Binder edits against an IrrE N-terminal-like domain-containing protein from Pseudomonadota

Target: MSQAKQLLERHWNGRLPVDPKAIAEKAGVRVIADGSLAVQGLSGMFDIEDGTPTIRYNPNEPRARQRFTIGHEIGHFVLDHGRAYRDPVANFSARSFNPVEAAANRFAACLLMPADAIEDAIKESSNPTVSGLAEAFGVSELAMKYRLINLGWLRG

Starting binder: MSNMTAKELMEIIMKEMPKLFKGYDMVGYMDDLEAFLEKKLKSSGMSEKEIEIEIIKELEEELKELQ

Structure prediction before any mutation:
């Protein structure tokens, strides 16, 4: 059983879209909108602040990206990565393919787009679309597209 | 003002450079790529074509360093 699935079993209210802020808070993690991240070119960060696990996210980004960022930072907490940042500029510099960041992205995808919930949504719809699923799950169309490819619902 | 969106530029890059994305978990990466391109399009004094060429060159060099 994945750590994302365990967290959902403990703290998710079963409604879509999955609320990553609510889940983080129930897991004892503070979630703070921090506009100073925008000046630094960062989407989010995770650290232990005065003994309290804390997520900060850039409120100037699109809402679906904010939600994914929160899930990403929960991944750093659950996977015990220590202090971490989500930095889109660093992802395209030398050595930007970082396995720690990839694991956090995979965790966020599992948290926000649970495989069972996606299967149920597809089977309950007469004509499911990427756009409709993205809206229902509160994620970008790109995030939903690649989640569906990873789960075998779409060809890549 | 640029007429090309980050999403449109990303689609061009993905078509031009499919090997860059092979074996990488694309979900979070695609959102990071889109955010990166938005920043480049807004902050650059270059034309859309100049930005496209530079980005493709940077990503090709990144791919070589990973190979």
């Amino acid at each position: 059983m994945s750590q994302a699935k365990q967290l959902l079993e403990r703290h998710w209210n079963g409604r879509l879209p999955v609320d990553p802020k609510a889940i983080a808070e129930k897991a004892g993690v503070r979630v703070i909108a921090d506009g100073s991240l925008a000046v630094q070119g960062l989407s989010g960060m995770f650290d232990i602040e005065d003994g309290t696990p804390t997520i900060r996210y850039n409120p100037n980004e699109p809402r679906a990206r904010q939600r994914f960022t929160i899930g990403h930072e929960i991944g750093h907490f659950v996977l015990d990565h220590g202090r971490a940042y989500r930095d889109p500029v660093a992802n395209f510099s030398a050595r930007s393919f970082n396995p720690v960041e990839a694991a956090a992205n995979r965790f966020a995808a599992c948290l926000l787009m649970p495989a069972d919930a996606i299967e149920d949504a597809i089977k309950e719809s007469s004509n499911p679309t990427v756009s409709g699923l993205a809206e229902a799950f509160g994620v970008s169309e790109l995030a939903m597209k690649y989640r569906l490819i990873n789960l075998g619902w779409l060809r890549g | 003002m640029s007429n090309m969106t980050a999403k449109e530029l990303m689609e061009i890059i993905m078509k031009e450079m499919p090997k860059l994305f092979k074996g990488y978990d694309m979900v979070g990466y695609m959102d990071d790529l889109e955010a990166f391109l938005e920043k480049k399009l807004k902050s650059s004094g270059m034309s859309e074509k100049e930005i496209e060429i530079e980005i493709i060159k940077e990503l090709e060099e990144e791919l070589k360093e990973l190979q």

All structures here are computed, and every effect on binding is a prediction drawn from them rather than a measurement.

Design 1. Y24K/E62R/E65R scores below the starting binder, which remains the baseline. The edits put positive charges in the binder's loop after helix 1 and in helix 3. Neither sequence docks in a reliable pose, so contacts cannot explain the difference.

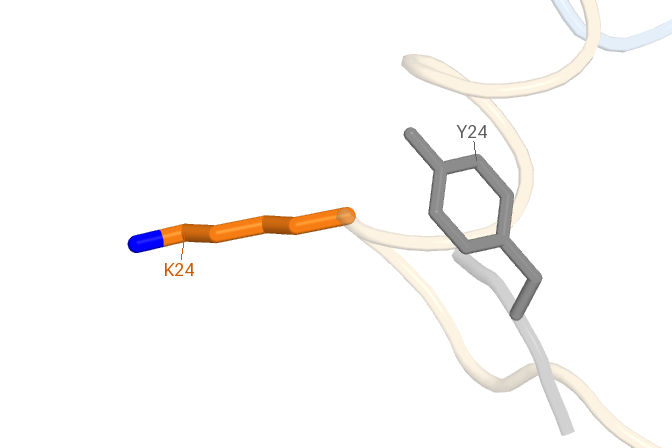
Y24K, with the old binder overlaid on the new pose and no target residue near enough to draw; close-ups show old side chains in gray, new ones in orange and target residues in blue. These views use one predicted model apiece and draw its polar contacts as dashes; the text counts only contacts that most of the models share.

Design 2. With Y24E/V27A/D32K, predicted affinity decreases. The binder loop loses an aromatic ring and some aliphatic bulk, and a charge on helix 2 is reversed. Its placement on the target stays uncertain.

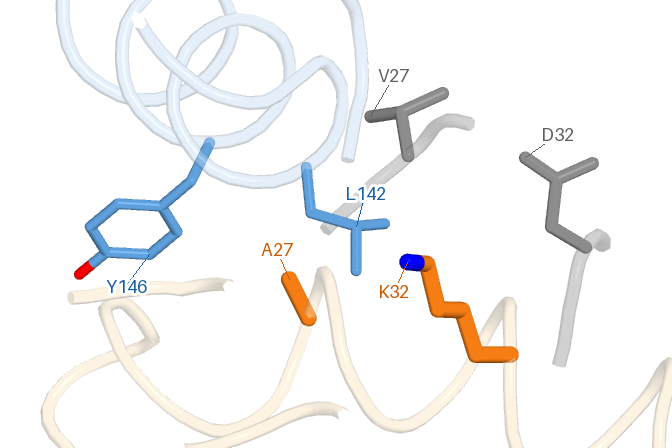
V27A and D32K near target Leu142 and Tyr146, with the old binder overlaid on the new pose.

Design 3. Y24L/D32N/L33T also scores below the baseline. Leucine replaces the loop tyrosine, while helix 2 gives up a charge and a hydrophobic side chain, without a defined interface emerging. All three replacements of binder Tyr24 have scored lower, but none was tested alone.

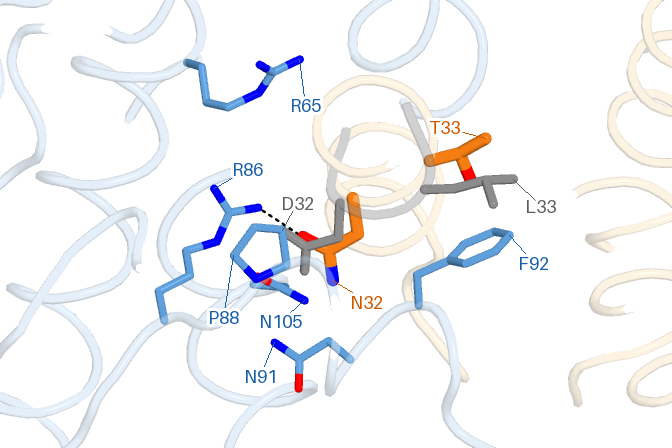
D32N and L33T near target Arg65, Arg86 and Phe92.

Design 4. Predicted affinity decreases for Y29M/E34K/F36I. Helix 2 loses two aromatic rings and trades an acid for a base. The modeled pose is too uncertain to show which change matters.

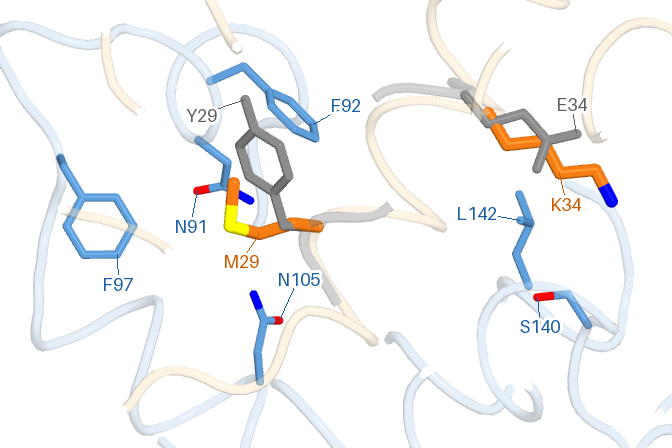
Y29M and E34K near target Phe92, Phe97 and Leu142.

Design 5. M26L/M30E/D32E scores below the baseline. The loop takes a branched hydrophobic residue, and helix 2 gains one acid and lengthens another. Again there are no dependable contacts to interpret.

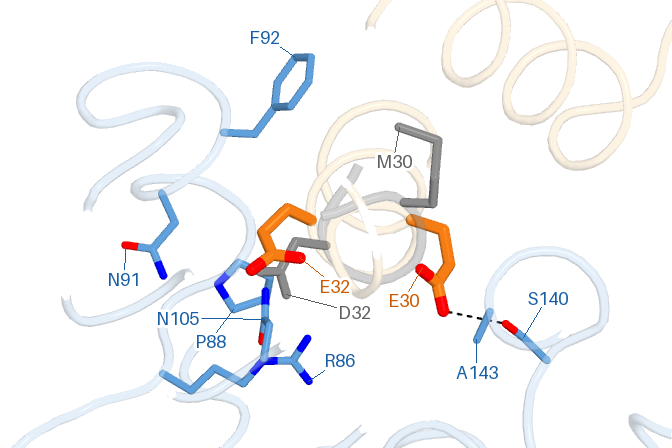
D32E and M30E near target Arg86, Phe92 and Ala143.

Design 6. For M14L/M26L/Y29N, predicted affinity decreases. Leucines replace flexible methionines in helix 1 and the loop, and a small amide replaces a ring on helix 2. The docking remains unresolved.

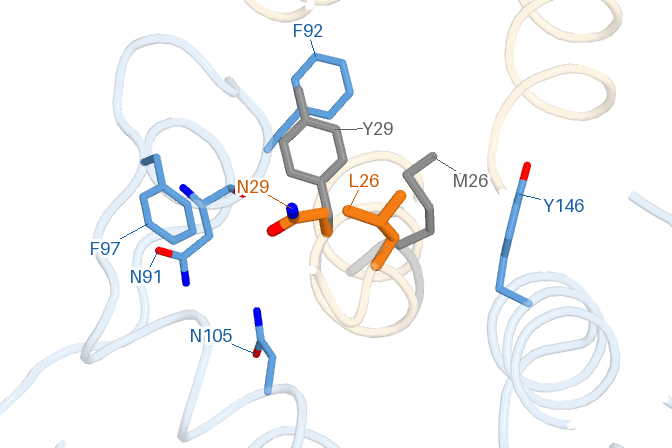
Y29N and M26L near target Phe92, Phe97 and Tyr146.

Design 7. M26R/A35N/L59T scores below the baseline. Nonpolar residues in the loop, helix 2 and helix 3 become charged or polar, and the binder still has no well-defined place on the target.

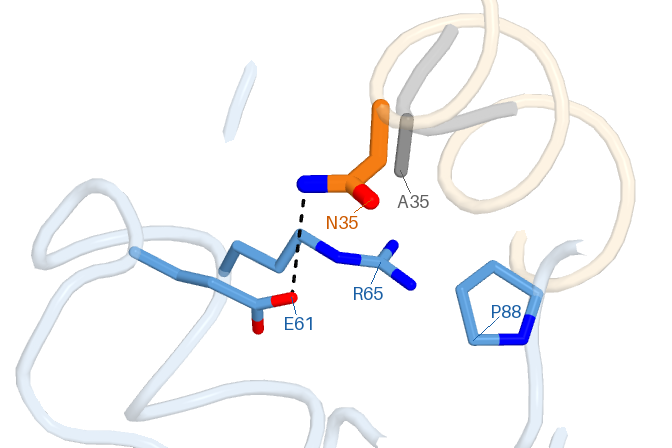
A35N near target Glu61, Arg65 and Pro88.

Design 8. L20V/V27L/F36M decreases predicted affinity. These edits keep hydrophobic character while changing size and shape in helix 1, the loop and helix 2. No trustworthy pose results, and the starting sequence is still the baseline.

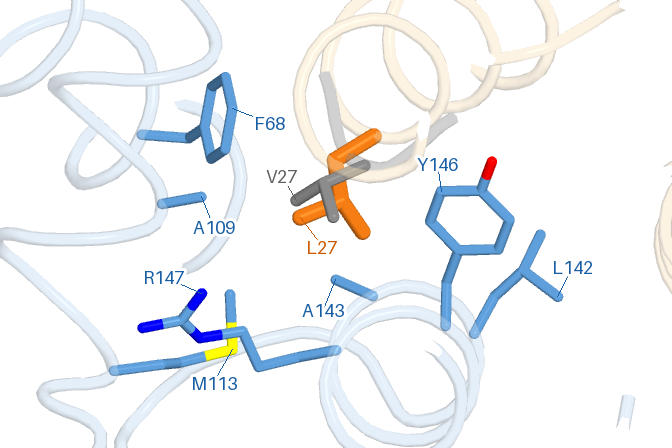
V27L near target Phe68, Ala109 and Tyr146.

Design 9. With M17I/M26L/F36Y, predicted affinity increases, and all three edits enter the baseline. The binder now adopts a confident pose. Leu26 in its loop rests against target Tyr146, and Tyr36 on helix 2 lies against target Val89 and Phe92. Ile17 on helix 1 has no consistent partner.

Both contacts pair nonpolar surfaces, and tyrosine may suit the edge of such a patch because its hydroxyl tolerates water. No single edit can be credited, and M26L was not enough in the company it had in designs 5 and 6.

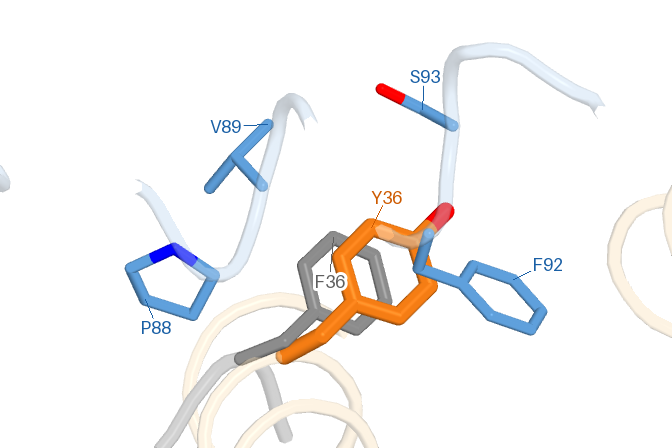
F36Y near target Pro88, Val89, Phe92 and Ser93.

Design 10. M10Q/P18Y/V27A scores below the new baseline, and the pose becomes uncertain. In the baseline, binder Met10 and Pro18 on helix 1 make no lasting target contact, whereas Val27 in the loop nestles among target Phe68, Ala109, Ala143 and Tyr146. Alanine would fill less of that hydrophobic site, but the helix 1 edits could equally be responsible.

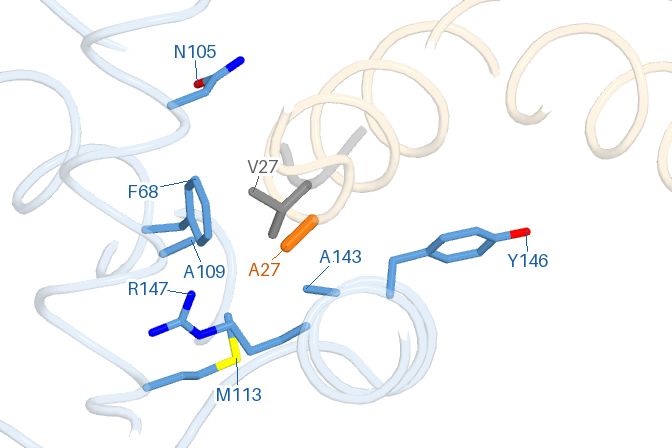
V27A near target Phe68, Ala109, Ala143 and Tyr146.

Design 11. Predicted affinity decreases with L26I/Y36F/E65L, and the docking is no longer reliable. The edits move the side-chain branch of the binder residue touching target Tyr146 and remove the hydroxyl from the one touching target Val89 and Phe92. Binder Glu65 on helix 3 had no steady contact. The interface may be sensitive even to conservative changes, although their effects cannot be separated.

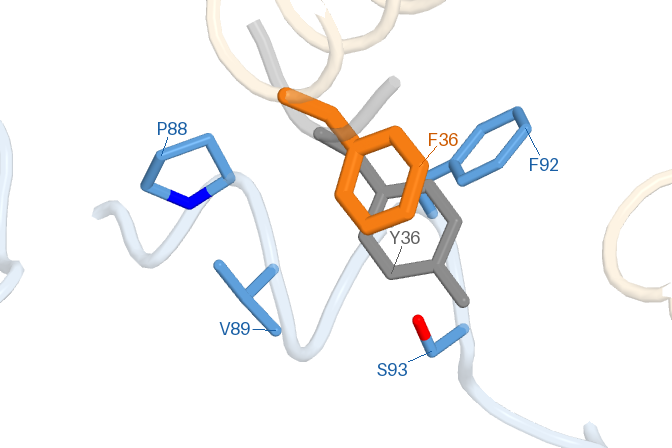
Y36F near target Val89, Phe92 and Ser93.

Design 12. V27A/D32Q/E61K leaves predicted affinity about unchanged, so the baseline stays. The pose shifts. Binder Ala27 contacts target Tyr146 and Arg147, giving up valine's contacts with target Phe68, Ala109 and Ala143. Binder Asp32 formed salt bridges with target Arg65 and Arg86; neutral Gln32 instead leans on Arg86 and hydrogen-bonds to target Asn105. Binder position 61 on helix 3 has no steady partner in either form.

Elsewhere, binder Lys7 reaches target Leu142, binder Glu11 pairs with target Lys145, and binder Tyr29 hydrogen-bonds to the backbone of target Ser96. These gains may offset the losses. Evidently Ala27 is compatible with a defined pose.

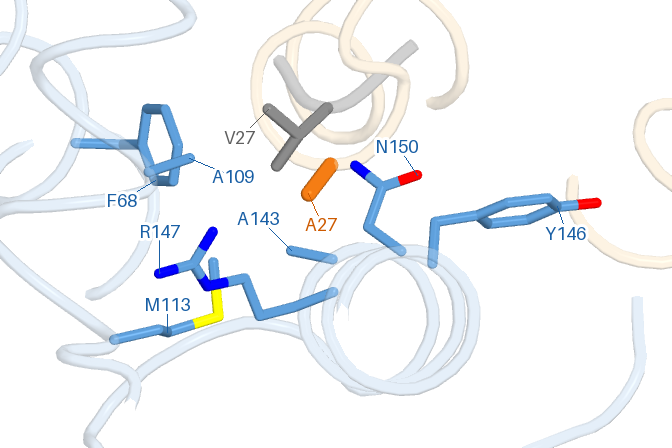
V27A near target Phe68, Tyr146 and Arg147.

Design 13. K15E/M30P/D32K scores far above the baseline and replaces it. The pose shifts here too. On helix 2, binder Met30 touched target Tyr146, while Pro30 touches both Tyr146 and Leu142. Proline offers a compact nonpolar ring and is often tolerated near the start of a helix. Binder Lys32 replaces aspartate's links to target Arg65 and Arg86 with a salt bridge to target Asp87, and also lies against target Phe92. Binder position 15 on helix 1 still has no stable contact.

Binder Glu34 leaves target Leu142 to pair with target Arg65, plausibly a better setting for an acid. Binder Asp25 moves from target Arg106 to Asn150, and binder Val27 adds target Asn105. The large gain may reflect this whole rearrangement; D32K was also part of the lower-scoring design 2.

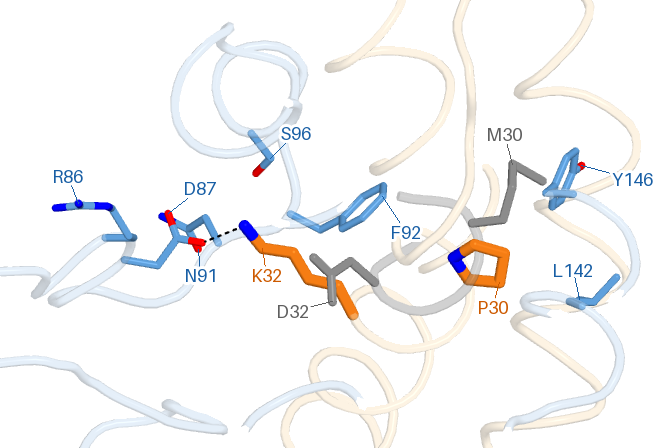
D32K and M30P near target Asp87, Phe92, Leu142 and Tyr146.

Design 14. Predicted affinity decreases sharply with S2N/L33V/Y36F, and no credible pose remains. Ser2, near the binder's N-terminus, had no steady contact. On helix 2, Leu33 lay against target Phe92, and Tyr36 against target Ala90 and Phe92. Shortening one and removing the other's hydroxyl may disturb the fit around that ring. Both designs containing Y36F lose their pose, but each carries other edits.

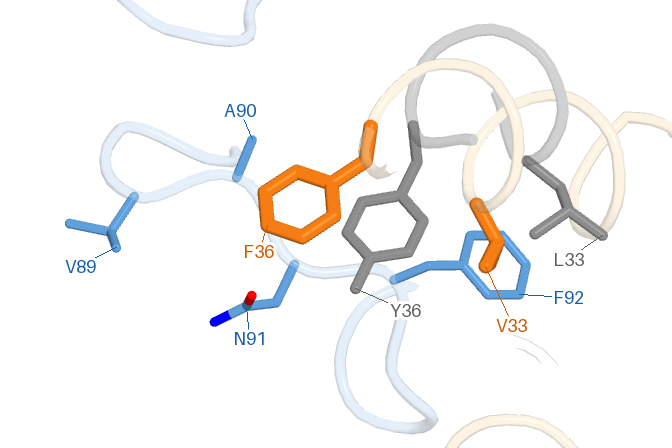
Y36F and L33V near target Ala90 and Phe92, with the variant overlaid on the earlier design's pose.

Design 15. I17H/I55Y/L66Q scores far below the baseline and has no reliable pose. Binder Ile17 only grazed target Phe97, and Ile55 and Leu66 on helix 3 had no persistent target contacts. Interface contacts therefore explain little. Replacing three aliphatic residues with more polar ones may instead upset the packing of the binder's own helices.

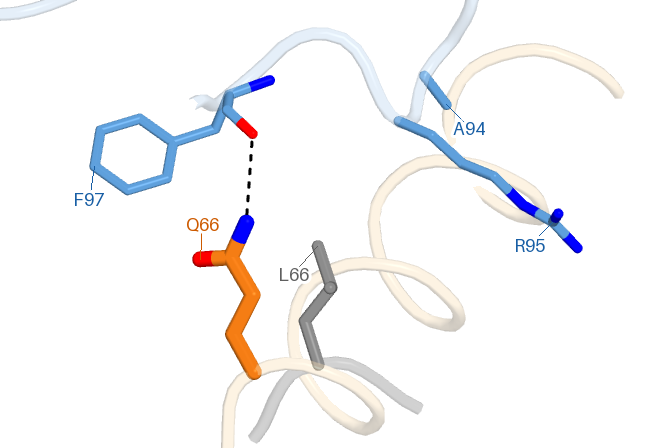
L66Q near target Ala94, Arg95 and Phe97.

Design 16. M10Q/P18Y/V27A, the edits of design 10 applied to the current baseline, increases predicted affinity and is kept. Binder Gln10 retains methionine's contact with target Leu142. Binder Pro18 only brushed target Tyr146, whereas the larger Tyr18 spreads over target Tyr146, Ile149 and Gly156. Binder Ala27 touches target Arg147, relinquishing valine's contacts with target Phe68, Asn105, Ala109 and Ala143, including a backbone hydrogen bond to Asn105.

Binder Glu11 gains target Leu142, binder Ile17 settles against target Phe97, and binder Asp25 forms a salt bridge with target Arg147. Binder Pro30 loses target Tyr146, and a close approach of like charges between binder Glu38 and target Glu61 disappears. The reversal from design 10 suggests that these edits depend on the pose set up by design 13, which had already brought helix 1 against the target at positions 10 and 18.

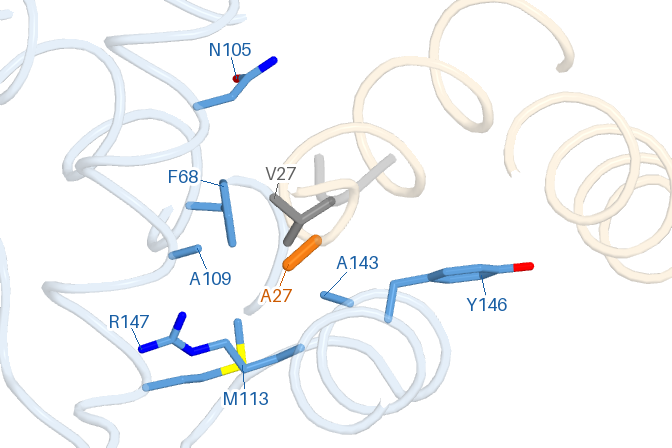
V27A near target Phe68, Tyr146 and Arg147.

Design 16 is the best overall, scoring far above the start with a confidently modeled interface. It carries M10Q/K15E/M17I/P18Y/M26L/V27A/M30P/D32K/F36Y.

Final binder: MSNMTAKELQEIIMEEIYKLFKGYDLAGYPDKLEAYLEKKLKSSGMSEKEIEIEIIKELEEELKELQ

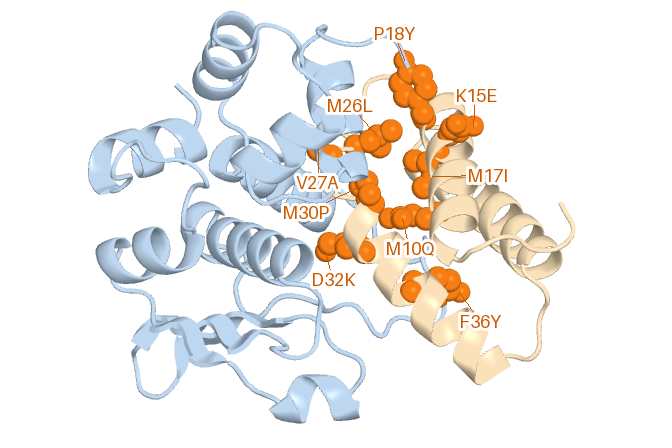
The final complex, with the target in pale blue, the binder in pale orange and side chains that differ from the start as orange spheres.

The predictions favor a binder that covers two hydrophobic patches on this target. At the helical patch around target Leu142, Tyr146 and Ile149, they favor aromatic or nonpolar side chains at binder Met14, Tyr18, Leu26 and Pro30, with Gln10 and Glu11 alongside. At the target loop bearing Phe92 and Phe97, they favor rings and aliphatic groups at binder Ile17, Phe21, Tyr24, Tyr29, Leu33, Tyr36, Leu59 and Leu66. Binder Tyr29 also hydrogen-bonds to the backbone of target Ser96.

Around these patches, the favored design matches charges. Binder Asp25 pairs with target Arg147, and binder Glu34 and Glu38 with target Arg65. Binder Lys32 ends up paired with target Glu101 and hydrogen-bonded to target His72. Position 27 accepts valine or alanine depending on the pose, so filling the site by target Phe68 appears optional.

The predictions disfavor combinations that return binder Tyr36 to phenylalanine, reshape Leu26 or Leu33, or make Ile17, Ile55 and Leu66 more polar. Because every edit came in a group, these preferences are inferences about combinations, and a set that scores lower on one baseline can score higher on another.